A lone tryptophan lies among the threonines, serines and valines of a binding site on the HYR domain of mouse Sushi, von Willebrand factor type A, EGF and pentraxin domain-containing protein 1.

The target sequence: VEPPVIDWCRSPPPIQVVEKEHPASWDEPQFSDNSGAELVITSSHTQGDMFPHGETVVWYTATDPSGNNRTCDIHIVIKG

The starting design, a 75-residue helical minibinder: SSSEAFAEALIEDFEERIRRELSPEERRAVRPILRNMRRALRRAAAKGASEKVISAVFGTWEDIVREFLRRLRAS

Modelled complex:
């Protein structure tokens, strides 16, 4: 059984702000499974969360019914 | 359900390890990730995911926290 496939996974451009923390949002990564099975999609952070200056990685993971998974990294960069 | 009980046991055990093993600063930093972990496991269990699937999802969260802490400690 093949693991899920990443159809789309792109980080947003850096955000330049003076605040020490700033909310961020991104386009949700897209996953699919060749078998058509329903996937469990999870992420380490939620759209609109506050992020500090610097780089934070948001991990998205798709898990199929067999327990196989695929992970995609979204890099959130807040510049000051 | 048995899947829900299984998920809750995984959550409780992991969060106890976090409380025991991490500094106050580290615990504060991982809090958003733990929140999302709880949501993911509970949602999967509520939808009837098997223990196999719930375990696989949990394992990815263990890896996420490990990598997050590695990066935090290196900075």
């Amino acid at each position: 059984v093949e693991p899920p496939v990443i159809d789309w996974c792109r980080s947003p451009p850096p955000i330049q702000v003076v605040e020490k923390e700033h909310p961020a949002s991104w386009d949700e990564p897209q996953f699919s499974d060749n078998s058509g099975a329903e996937l469990v999609i999870t992420s380490s952070h939620t759209q609109g969360d506050m992020f500090p200056h610097g780089e934070t990685v948001v991990w998205y993971t798709a898990t199929d019914p067999s327990g196989n998974n695929r992970t995609c990294d979204i890099h959130i960069v807040i510049k000051g | 359900s048995s899947s829900e009980a299984f998920a809750e046991a995984l959550i409780e055990d992991f969060e106890e390890r976090i409380r025991r093993e991490l500094s106050p600063e580290e615990r504060r930093a991982v809090r958003p990730i733990l929140r999302n972990m709880r949501r993911a496991l509970r949602r999967a269990a509520a939808k009837g995911a098997s223990e196999k699937v719930i375990s696989a999802v949990f394992g990815t969260w263990e890896d996420i926290v490990r990598e997050f802490l590695r990066r935090l400690r290196a900075s």

Every structure and outcome here is computed, and none comes from an experiment.

At the start, the binder's helix 3 crosses the target's strands, with Ile64, Glu67 and Phe68 gathered around that tryptophan, Trp59. Helix 2 meets the target loop running from Ser44 to Thr46. Each variant mutates the best binder so far, called the parent.

Problem: What does Leu72Phe, near the end of helix 3, do?

Solution: Predicted binding is stronger, and the variant becomes the parent. Neither side chain keeps a steady hold on the target, and binder Asn36 loses its packing and backbone hydrogen bond with target His45, so the contacts leave the gain unexplained.

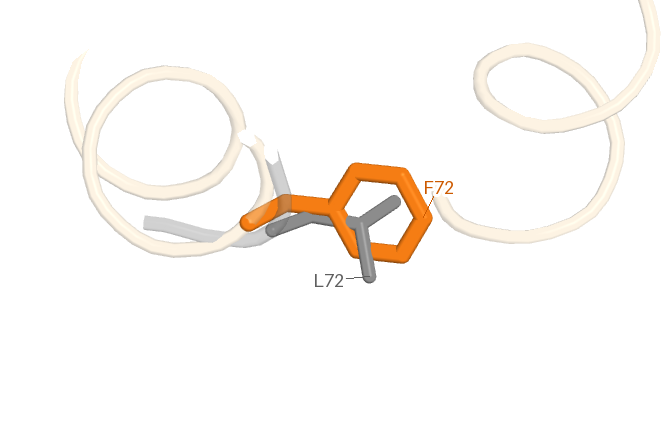
Leu72Phe, with the old side chain gray and the new orange; target residues, blue in close-ups, are too distant to appear here. Dashes in these pictures mark polar contacts in a single prediction; the discussion ignores those that don't recur across predictions.

Problem: How do Ala44Leu, Thr60Gly and Trp61Phe fare together?

Solution: The modelled interaction gets much stronger, and all three are kept. On helix 2, Leu44 reaches target Val40, a hydrophobic contact that alanine did not make. On helix 3, Gly60 gives up threonine's packing against target Thr61 and Asn69, while Phe61 stays on target Thr42 but leaves Ser43 and Ser44. Elsewhere, binder Pro32 meets target His45, and binder Ala40 leaves target Thr42. No single mutation can take the credit.

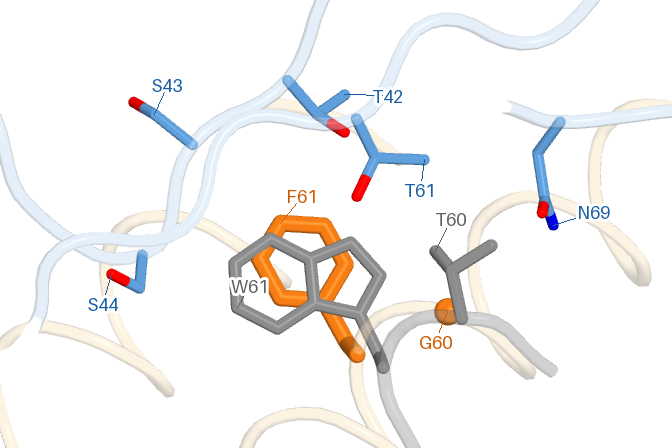
Trp61Phe and Thr60Gly beside target Thr42, Ser43, Ser44, Thr61 and Asn69.

Problem: What follows from Pro32Gly in helix 2?

Solution: It ranks far lower. Proline rests against target His45, whereas the glycine variant cannot be placed reliably. Removing the ring probably costs both contact surface and backbone rigidity.

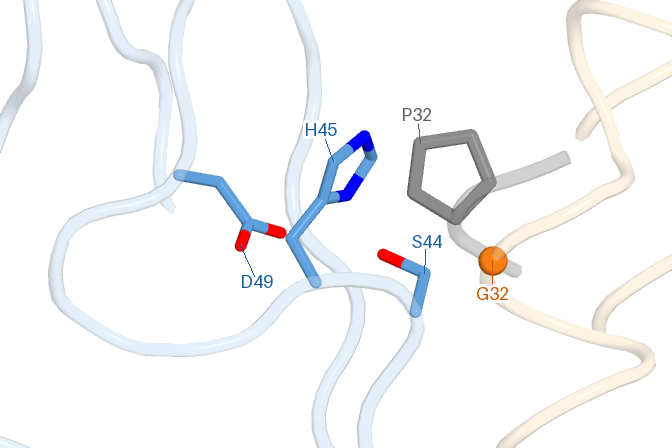
Pro32Gly near target Ser44, His45 and Asp49.

Problem: How does a different ring, Phe61His, compare?

Solution: Predicted binding is much weaker. Phenylalanine lies against target Thr42, and with histidine the binding mode becomes uncertain. A smaller, more polar ring may cover the threonine's methyl group poorly.

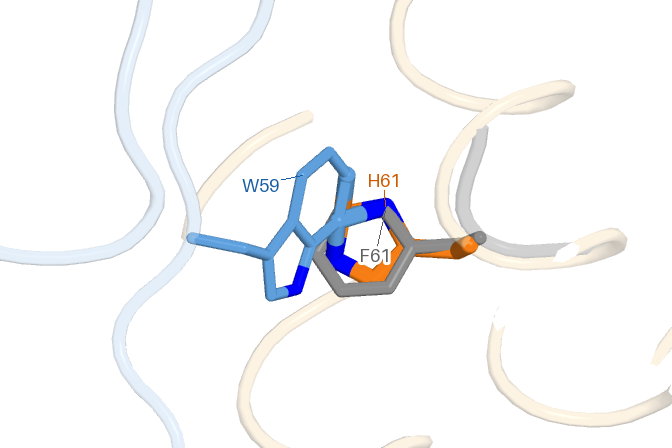
Phe61His with target Trp59, the parent overlaid on the new pose.

Problem: What about Leu44Phe?

Solution: This is predicted to weaken binding greatly. Leucine fits against target Val40, but phenylalanine yields no dependable pose. Both are hydrophobic, so size or shape is the likely obstacle.

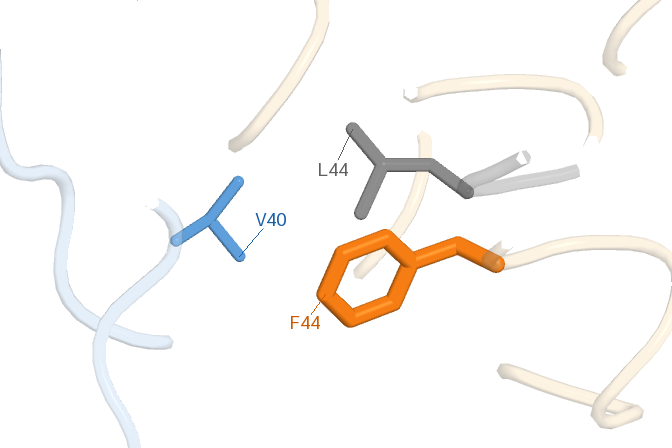
Leu44Phe beside target Val40.

Problem: Where does Phe61Asn rank?

Solution: Far lower than the parent. The ring that covered target Thr42 is gone, and no clear arrangement emerges. Like histidine, asparagine may be too small and polar for this spot.

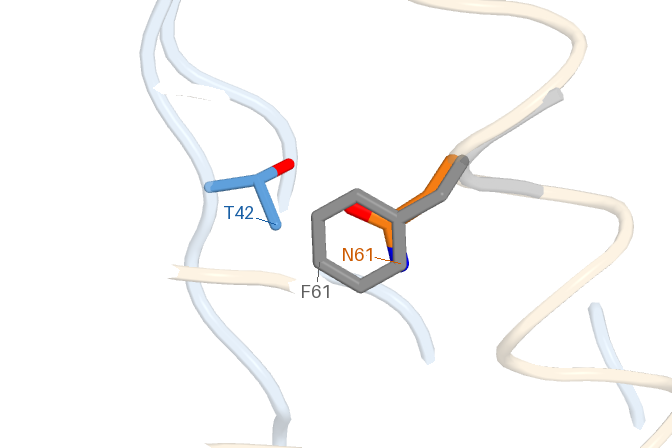
Phe61Asn with target Thr42, the parent overlaid on the new pose.

Problem: What happens when helix 3 takes Val53Met, Val57Gln and Phe61Thr?

Solution: The modelled interaction gets much weaker. In the parent, these positions touch target Pro65, Thr63 and Thr42, respectively; the variant has no trustworthy placement. Losing Phe61 could be enough, but the longer replacements for the valines may contribute.

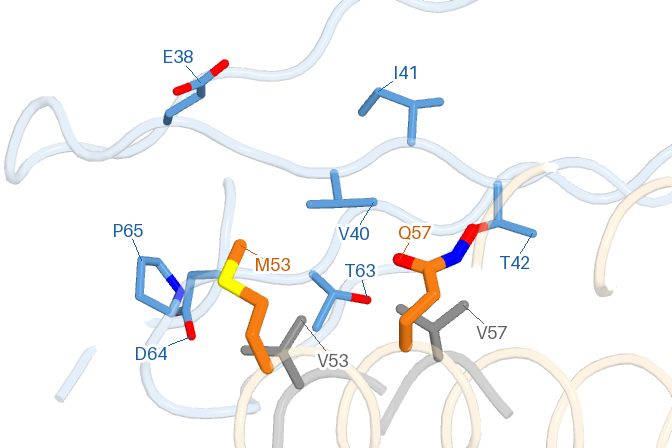
Val57Gln and Val53Met amid target residues including Val40, Thr42, Thr63 and Pro65.

Problem: What is the effect of Ile33Lys in helix 2?

Solution: Predicted binding is far weaker. Isoleucine sits against target Ser44 and His45, while lysine forms a salt bridge with target Asp27 in a different pose. That charge pair apparently cannot make up for the original fit against the loop.

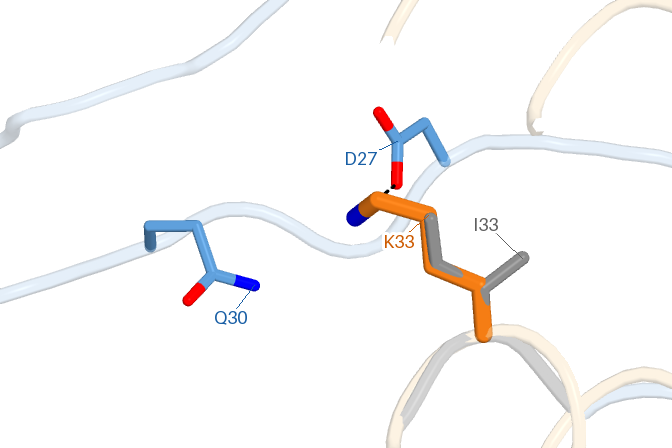
Ile33Lys with target Asp27 and Gln30, the parent overlaid on the new pose.

Problem: How does the combination of Asn36Asp, Lys52Ala and Phe72Arg do?

Solution: It ranks much lower, with its position on the target unresolved. The parent's Asn36 hydrogen-bonds to target Thr46 and the backbone of Ser43 and His45. Its Lys52 leans on target Ser66, and its Phe72 has no steady partner. Aspartate lacks asparagine's hydrogen-bond donor, a plausible cause that this variant does not isolate.

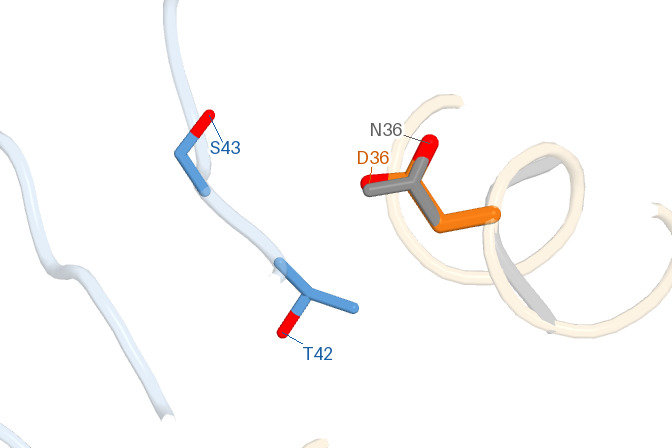
Asn36Asp with target Thr42 and Ser43, the parent overlaid on the new pose.

Problem: And Asn36Gln with Lys52Ile and Arg71Leu?

Solution: Together they are predicted to weaken binding sharply. Gln36 keeps the loop packing and the hydrogen bond to target Thr46, but loses the bonds to the target backbone. Ile52 still meets target Ser66, whereas Leu71 only grazes target Val57 and Trp59, where arginine lay snugly. Binder Phe61 gains target Ser43, but binder Pro32 and Ile33 come off the loop, so several losses may share the blame.

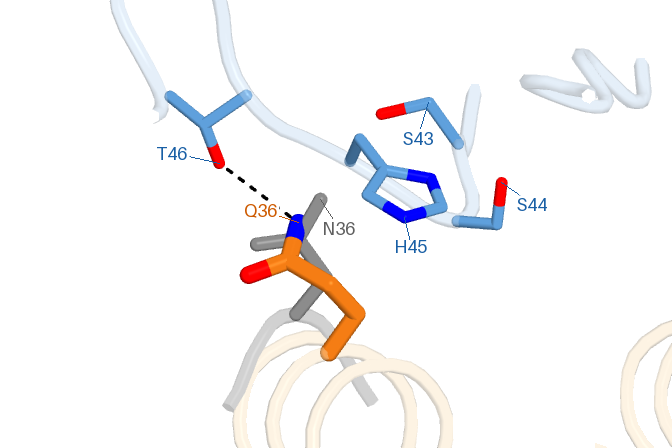
Asn36Gln beside target Ser43, Ser44, His45 and Thr46.

Problem: What does Asn36Gln do alone?

Solution: Predicted binding is again much weaker, this time without a reliable pose. Glutamine offers the same amide on a longer arm, which suggests that the hydrogen bonds to the target backbone depend on asparagine's exact reach.

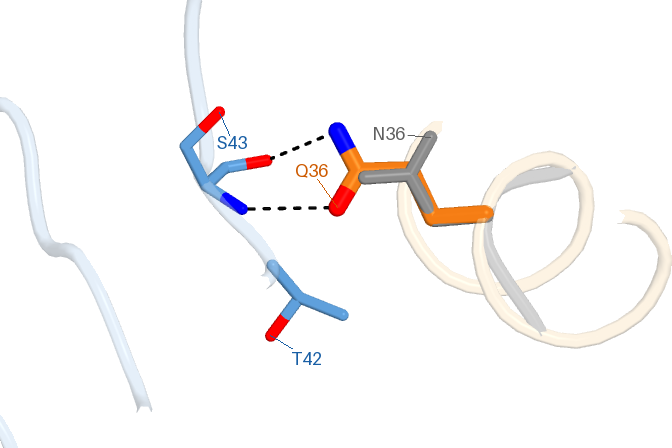
Asn36Gln with target Thr42 and Ser43, the parent overlaid on the new pose.

Problem: What comes of Asn36Asp, Val57Ala and Glu67Ala?

Solution: The variant ranks far lower and finds no convincing placement. It changes the amide that bonds to the target loop and trims side chains that touched target Thr63 and Trp59. Any of these could matter.

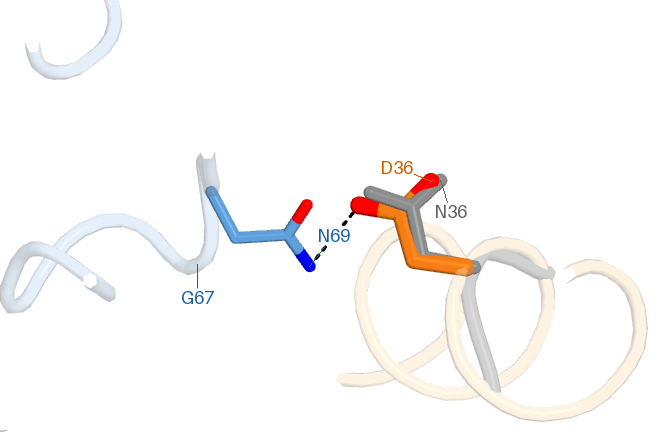
Asn36Asp with target Gly67 and Asn69, the parent overlaid on the new pose.

Problem: How does Pro32Leu compare with the parent?

Solution: The modelled interaction gets stronger, and Leu32 is carried forward. It keeps proline's contact with target His45 and extends to target Asp49. Taken with the glycine result, this suggests that the position rewards a side chain that covers more surface.

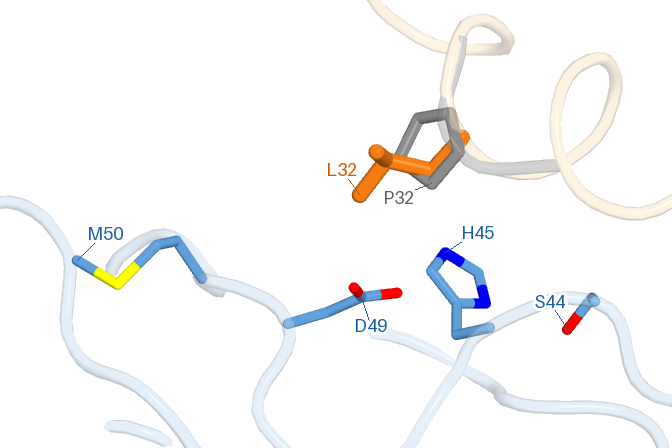
Pro32Leu near target Ser44, His45, Asp49 and Met50.

Problem: What do Ile33Tyr, Val53Phe and Ala56Leu bring?

Solution: Predicted binding is much weaker, and the pose is in doubt. The original side chains lie against target loop residues Ser44 and His45, Pro65, and strand residue Gly67, respectively. Every replacement is larger, so crowding is a reasonable guess.

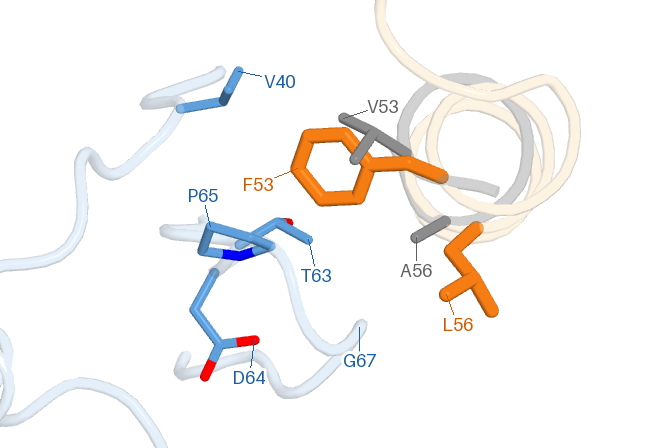
Val53Phe and Ala56Leu near target Val40, Thr63, Asp64, Pro65 and Gly67.

Problem: Where do Ile33Gln, Arg35Tyr and Ile64Trp leave the design?

Solution: It ranks far lower, with no well-defined complex. The parent's Arg35 forms a salt bridge with target Asp49 and a hydrogen bond with Thr46, and tyrosine cannot supply that charge. A polar Gln33 facing the target loop, or a bulky Trp64 facing target Trp59, may also hurt.

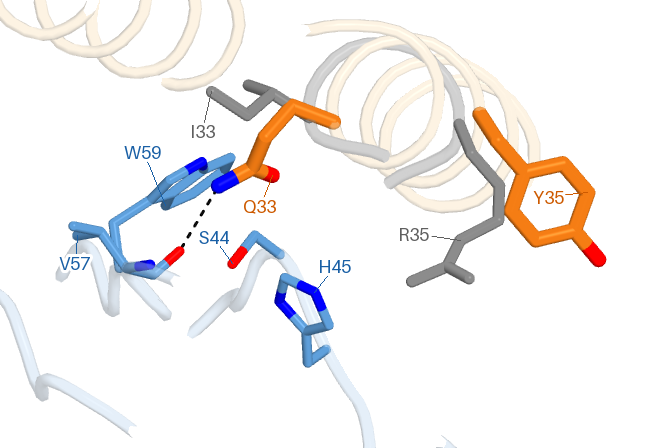
Ile33Gln and Arg35Tyr with target Ser44, His45, Val57 and Trp59, the parent overlaid on the new pose.

Problem: What happens with Gly60Thr in helix 3?

Solution: It is predicted to strengthen binding and is kept. Threonine regains the packing against target Thr61 and Asn69 that glycine lacked, and may also steady the helix. The earlier triple mutation therefore probably succeeded despite its glycine.

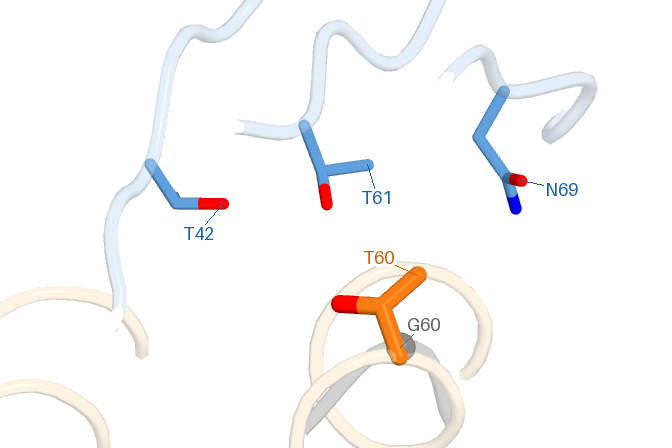
Gly60Thr beside target Thr42, Thr61 and Asn69.

This variant is the best overall. It carries Pro32Leu, Ala44Leu, Trp61Phe and Leu72Phe, ranks far higher than the starting design, and has a confidently predicted interface.

Its sequence: SSSEAFAEALIEDFEERIRRELSPEERRAVRLILRNMRRALRRLAAKGASEKVISAVFGTFEDIVREFLRRFRAS

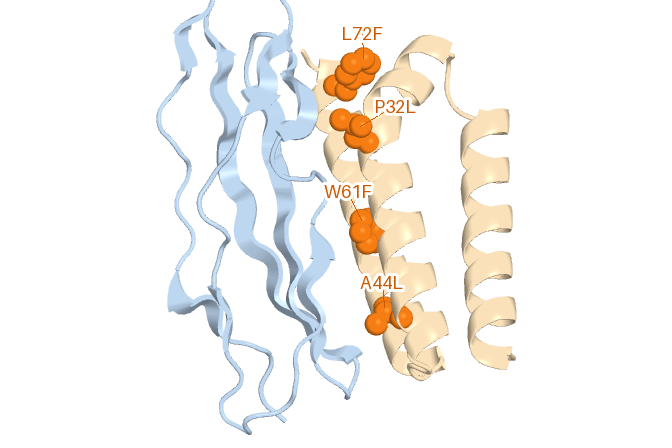
The final complex, with the target pale blue, the binder pale orange and the side chains that differ from the start as orange spheres.

For this target, the predictions favor a helix 2 that fits the Ser44 to Thr46 loop closely. That means binder Asn36 for hydrogen bonds to target Thr46 and the Ser43 backbone, aliphatic Leu32 and Ile33 against target His45, and Arg35 paired with target Asp49. Farther along, a leucine at binder position 44 suits target Val40.

On helix 3, they favor Phe61 over target Thr42 and Thr60 against target Thr61 and Asn69. The best design also keeps compact side chains at binder positions 53, 56 and 57, and surrounds target Trp59 with Ile64, Glu67, Phe68 and Arg71, though none of these is tested alone. The changes to avoid are small polar residues at binder position 61, glycine at 32 or 60, lysine at 33, phenylalanine at 44, and a longer or, probably, acidic side chain at 36.